Student: Which surface of the target, a PilZ domain-containing protein from Lysobacter, does this minibinder cover?

Target: MTTEGNETGGRRAPRQAVDVLVPVVNAMTQRAMGLTRDISRGGMKMQVVEPLVDQALYQVRMELPMGEGRLPVEAGAQVVRQQREPDGAVLVGLRFVHLETAHRERLGDWLLASGVDAGTS

Starting binder: LEEEKERIRKKGERIAEANGEPFKWNLELIVDIMVDQGDPDGSYEASIEDLEKFKKNQIKFLKQEGVNPKLVKELEELMDEFIEILREQ

Co-folded model of the target and the binder:
């Protein structure tokens, strides 16, 4: 049984984010940053291997799964939240502040394929 | 204000170029975001206090990443210059 209350005959606000676990790399240093928890048009949440600098601008690189392939996406992302969870995990919210056109389009395509309305963000 | 924003961006470009990759784009983006955050046509207009915090955090990040200290100091001074320009508006 689903508890999300998915409507069958009415309109609902489009989903804003896709829950997904994708490895993220710091494109400036080539080091692993962590795994996503969700991705949206405007940003992402991820669990990081070590704390990030608050408000810092990271260049992130990830390969988004789509069908049998991967879509490479790079973005400039700013840390906007960072919180240690009770289990010791560090969760970071990032907003995308820079995507080149090709990468913005790939992200949009991926969101559409994943069931998120690409025009809602 | 637009002439001063352009001057600040050009100085930022020179700092970024002097550093080179892999941090050239980061340095350019820091300056672009700072300059754009005071734009009323943007999605959010930052206060002077917000820009001071933004500056502090970017300088901390660049120091932790080992960026050339001379260039980090030049960037910090450029950001202070822009913030002072805004105070005088």

Tutor: Its second and third helices cover the target's strand residues Leu57, Tyr58, Gln59 and Val97, along with loop residues Met28 and Val53. All structures and outcomes here are computed, not measured.

Student: The starting binder is the incumbent. What do the mutations p.Ile33Asn and p.Asn57Asp do to it?

Tutor: They are predicted to be deleterious. In helix 2, Ile33 rests on target Leu57 and Val97, while polar Asn keeps only Leu57. In helix 3, Asp57 loosens Asn's contact with target Asp54 and Gln55, perhaps through charge repulsion.

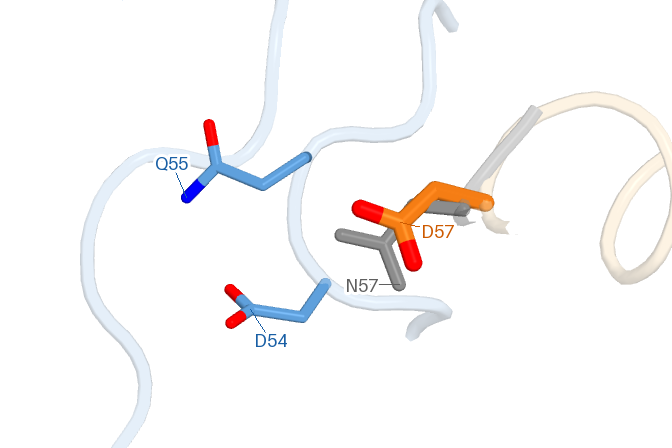
p.Asn57Asp beside target Asp54 and Gln55, with the old side chain gray, the new one orange and target residues blue. In every panel, a dashed line is a polar contact in that particular model; a bond that most other predictions lack is treated as absent in the text.

Student: What about p.Pro22His with p.Glu65Asp?

Tutor: This mutant is strongly disfavored by the calculation, and no reliable pose emerges. The incumbent's loop residue Pro22 lies against target Met28, and its Glu65, in helix 3, forms a salt bridge with target Arg31. Shorter Asp may not reach that far.

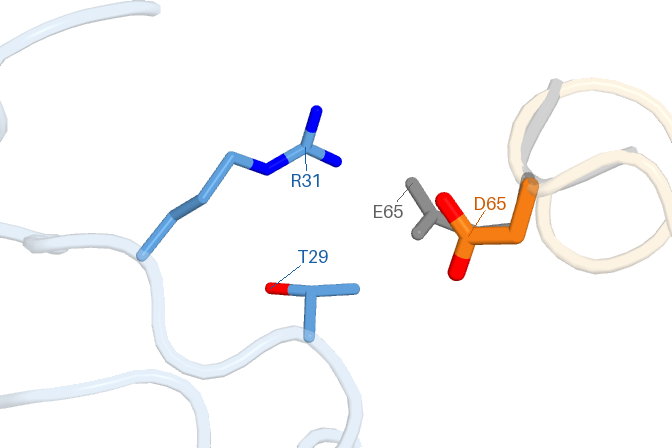
p.Glu65Asp near target Thr29 and Arg31, overlaid on the incumbent's pose.

Student: And p.Pro22Met with p.Trp25Tyr?

Tutor: The pair is predicted to destabilize the complex greatly, leaving its arrangement uncertain. Trp25, in helix 2, covers target Met28, Tyr58, Gln59 and Gly76 and hydrogen-bonds to Gln59. Tyr changes that ring's shape, and Met lacks proline's rigidity; either could matter.

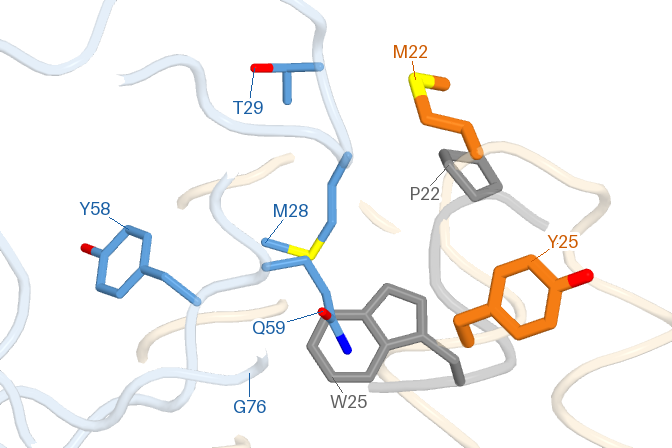
p.Trp25Tyr and p.Pro22Met with target Met28, Thr29, Tyr58, Gln59 and Gly76.

Student: How do p.Ile30Pro, p.Phe54Ile and p.Glu65Gln fare?

Tutor: They underperform badly in silico, without a trustworthy pose. Ile30 contacts target Leu57 from helix 2, which proline could distort. Phe54, in helix 3, only grazes the target, and neutral Gln65 cannot form a salt bridge with its Arg31.

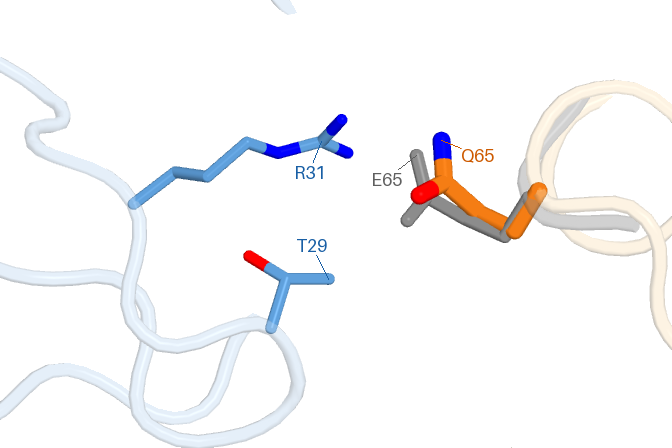
p.Glu65Gln near target Thr29 and Arg31, superposed on the incumbent's pose.

Student: What happens with p.Phe23Ile, p.Lys53Gln and p.Glu65Asp?

Tutor: They are predicted to be highly deleterious, and the binder cannot be placed confidently. The mutant gives up the helix 2 ring that meets target Met28 and shortens the acid facing target Arg31. Lys53, in helix 3, only skims the target.

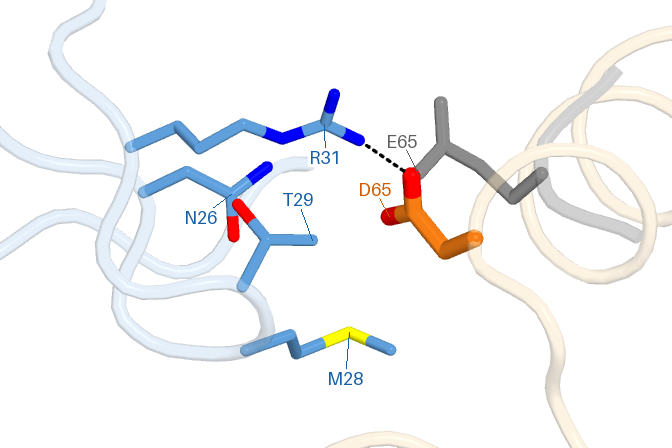
p.Glu65Asp with target Asn26, Met28, Thr29 and Arg31.

Student: And p.Trp25Tyr, p.Phe54Ser and p.Gln64Phe?

Tutor: The calculation heavily disfavors them and settles on no dependable pose. Phe54 and Gln64, both in helix 3, make only glancing target contacts, though polar Ser54 might weaken the binder's own packing. Tyr25 recurs, but never alone, so its share is unclear.

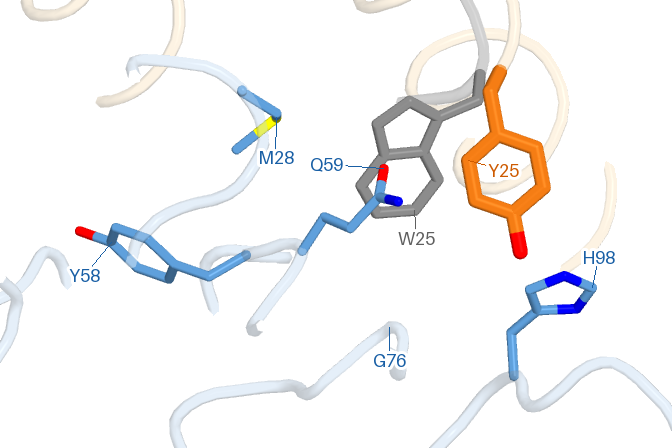
p.Trp25Tyr, laid onto the incumbent's pose, near target Met28, Tyr58, Gln59, Gly76 and His98.

Student: What about p.Trp25Lys with p.Gln58Asn?

Tutor: This mutant is predicted to stabilize the complex greatly and becomes the incumbent. Lys25 trades the ring's contacts for a salt bridge with target Glu100. In helix 3, Asn58 keeps Gln's hydrogen bonds to the backbone of target Gln55 and Leu57 and adds contact with Ala56. Binder Asn26, in helix 2, now hydrogen-bonds to target Gln59. The smaller side chains may let the helices seat better, but neither mutation can be credited alone.

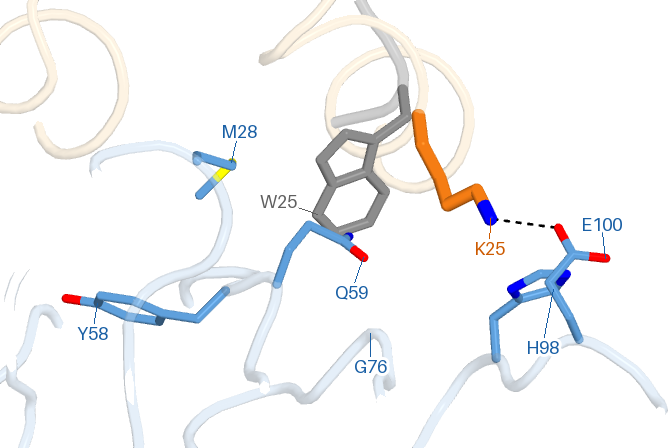
p.Trp25Lys with target Met28, Tyr58, Gln59, Gly76, His98 and Glu100.

Student: What do p.Pro22Arg and p.Ile33Arg do?

Tutor: They underperform by a wide margin in silico. Arg22 hydrogen-bonds to the backbone of target Met28, and Arg33 to target Gln78. But Arg33 loses Ile's contact with target Val97 and approaches the like-charged Arg95, which probably repels it. Binder Asn26 also loses its bond to Gln59.

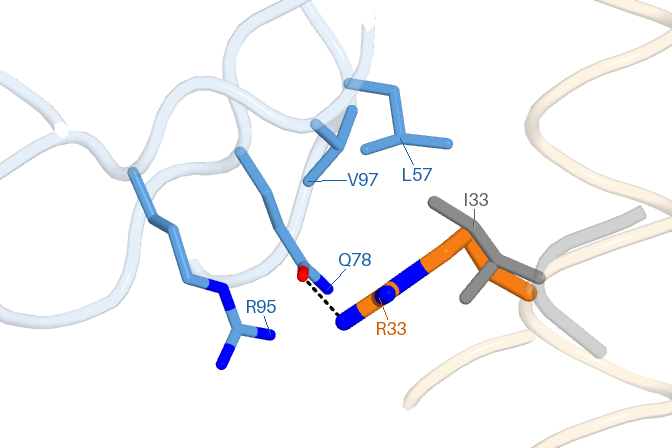
p.Ile33Arg among target Leu57, Gln78, Arg95 and Val97.

Student: And p.Pro22Ala, p.Gln37Leu and p.Gln64Glu?

Tutor: They are predicted to be severely deleterious. Ala22 only brushes target Met28, Leu37 in helix 2 loses Gln's faint contact with target Arg95, and Glu64 stays marginal beside target Val53. Binder Asn26 loses its Gln59 bond and its packing on Leu57, so a looser loop may be unsettling helix 2.

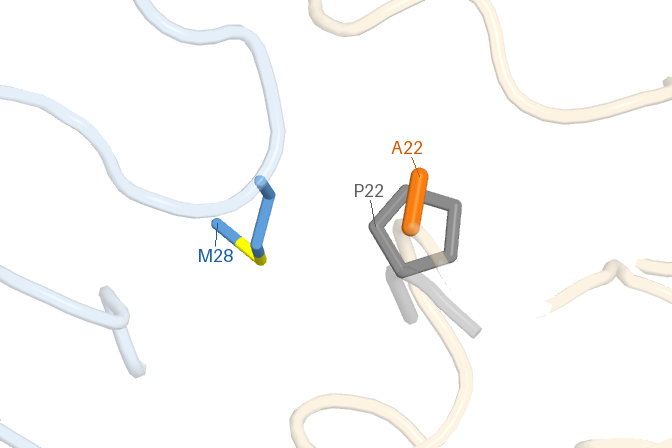
p.Pro22Ala beside target Met28.

Student: How about p.Asn26His, p.Phe61Trp and p.Glu65His?

Tutor: The calculation strongly disfavors the trio. His26 keeps the bond to target Gln59 but loses Met28 and the bond to Leu57's backbone. In helix 3, Trp61 keeps Phe's contacts with target Ala56 and Tyr58 but loses Met28 and Val53. His65 drops the hydrogen bond that Glu65 makes, in this incumbent, to the target's Asn26. The new rings may fit poorly.

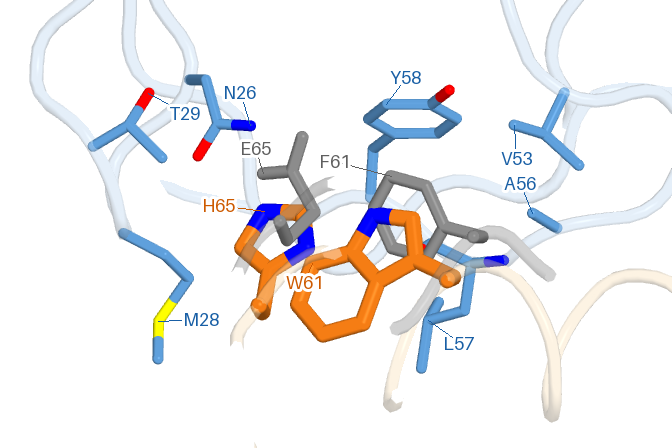
p.Phe61Trp and p.Glu65His with target Asn26, Met28, Thr29, Val53, Ala56, Leu57 and Tyr58.

Student: What follows from p.Leu29Tyr and p.Glu65Ser?

Tutor: They are predicted to destabilize the complex severely, with no credible pose. Leu29, in helix 2, lies against target His98, where Tyr may be too large. Ser65 is probably too short to reach the target's Asn26.

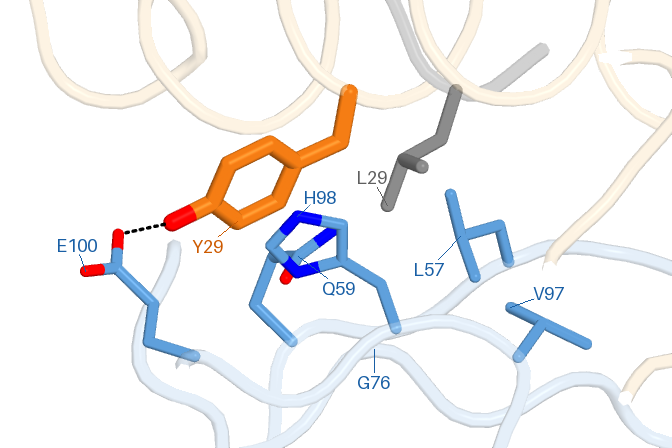
p.Leu29Tyr near target Leu57, Gln59, Gly76, Val97, His98 and Glu100.

Student: And p.Pro22Tyr with p.Lys25Tyr?

Tutor: In silico this mutant underperforms drastically, and its placement is unresolved. Tyr25 lacks the charge that pairs with target Glu100, while Tyr22 replaces the compact ring on target Met28 with a bulky one.

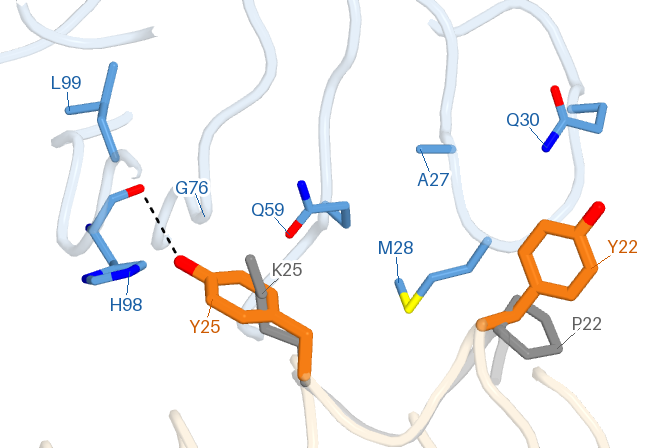
p.Lys25Tyr and p.Pro22Tyr near target Ala27, Met28, Gln30, Gln59, Gly76, His98 and Leu99.

Student: What about p.Asp50Glu with p.Phe61Met?

Tutor: They are predicted to be beneficial, giving a new incumbent. Position 50, in helix 3, has no lasting target contact either way. Met61 loses target Met28 but keeps Val53, Ala56 and Tyr58. Binder Asn57 and Lys60 gain contact with Val53, and Leu29 with target Leu57, though Asn58 loses its bond to Gln55. Flexible Met may let the helix settle closer, but the paired mutations leave that uncertain.

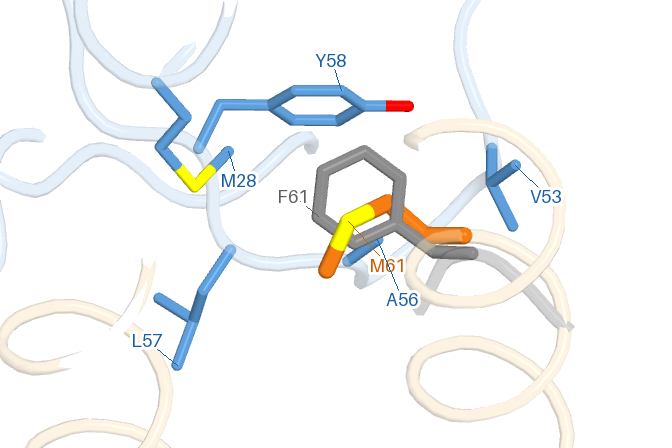
p.Phe61Met with target Met28, Val53, Ala56, Leu57 and Tyr58.

Student: How do p.Asn26Gln, p.Leu29Phe and p.Glu65Arg fare?

Tutor: They are sharply disfavored by the calculation, and no clear pose results. Longer Gln may misplace binder Asn26's bonds to target Leu57 and Gln59. Phe could crowd target Leu57, Val97 and His98, where Leu29 sits, and Arg65 reverses the charge facing the target's Asn26.

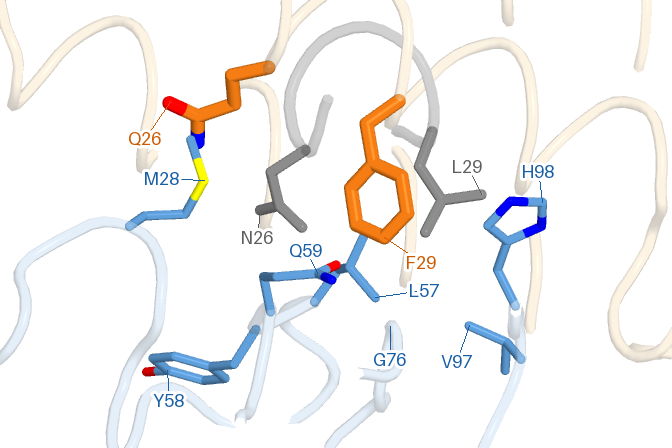
p.Asn26Gln and p.Leu29Phe with target Met28, Leu57, Tyr58, Gln59, Gly76, Val97 and His98.

Student: And p.Pro22Glu with p.Phe23Tyr?

Tutor: This mutant underperforms in silico. Tyr23 still meets target Met28, but Glu22 only grazes it, and charge probably suits that greasy side chain poorly. Binder Asn57 slips from target Val53 and Asp54. Lys25, which rests on target Gln59 in this incumbent, returns to Glu100, so that salt bridge alone seems insufficient.

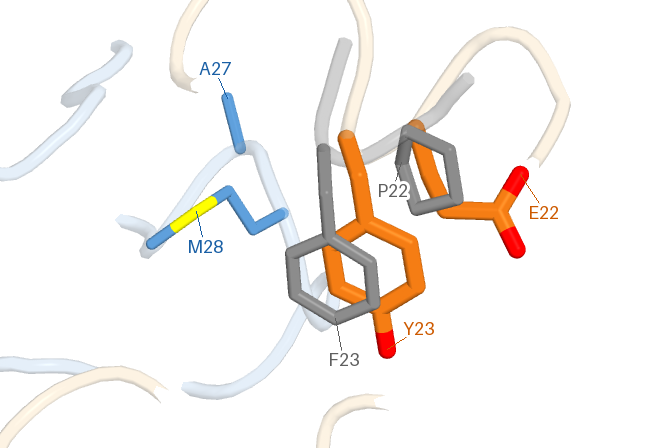
p.Pro22Glu and p.Phe23Tyr beside target Ala27 and Met28.

Student: What do p.Ala18Lys, p.Asn19Ala and p.Ile33Val do?

Tutor: They are predicted to stabilize the complex and are carried forward. Positions 18 and 19, in helix 1, make no sustained target contact before or after. Val33 keeps target Leu57 but loses Val97. The contacts do not explain the gain.

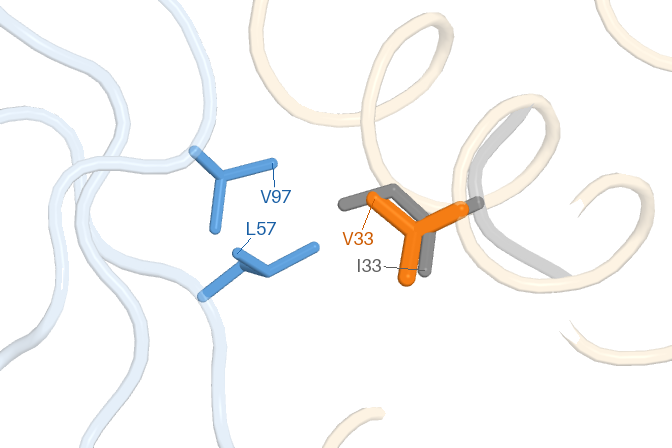
p.Ile33Val beside target Leu57 and Val97.

Student: Which design is best overall?

Tutor: That last mutant, which far outperforms the start in silico and has a confidently predicted interface. It carries p.Ala18Lys, p.Asn19Ala, p.Trp25Lys, p.Ile33Val, p.Asp50Glu, p.Gln58Asn and p.Phe61Met.

Final binder: LEEEKERIRKKGERIAEKAGEPFKKNLELIVDVMVDQGDPDGSYEASIEELEKFKKNNIKMLKQEGVNPKLVKELEELMDEFIEILREQ

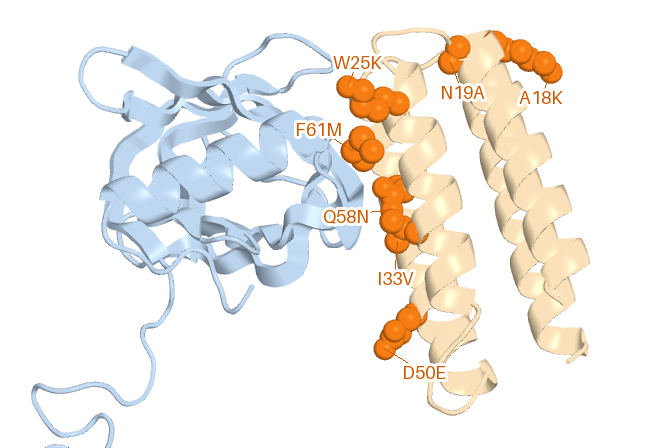
The final complex, with the target pale blue, the binder pale orange and side chains that differ from the start as orange spheres.

Student: So what does this target want from a binder?

Tutor: The predictions favor nonpolar cover for target Leu57, from binder Leu29, Ile30, Val33 and Phe54, and for target Met28, from Pro22 and Phe23. They favor short amides at binder positions 26 and 58, which hydrogen-bond to Leu57's backbone, with Asn26 also bonding to Gln59. Flexible Lys25 lies against target Gln59, and Met61 against Val53, Ala56 and Tyr58. Binder Asn57 meets target Asp54, and Glu65 reaches the target's Asn26.

The calculation disfavors mutants that replace Pro22 or Glu65, put Tyr at 25 or larger side chains at 26 or 29, or bring like charges near target Asp54 or Arg95. Since every mutant combines mutations, these preferences remain inferences.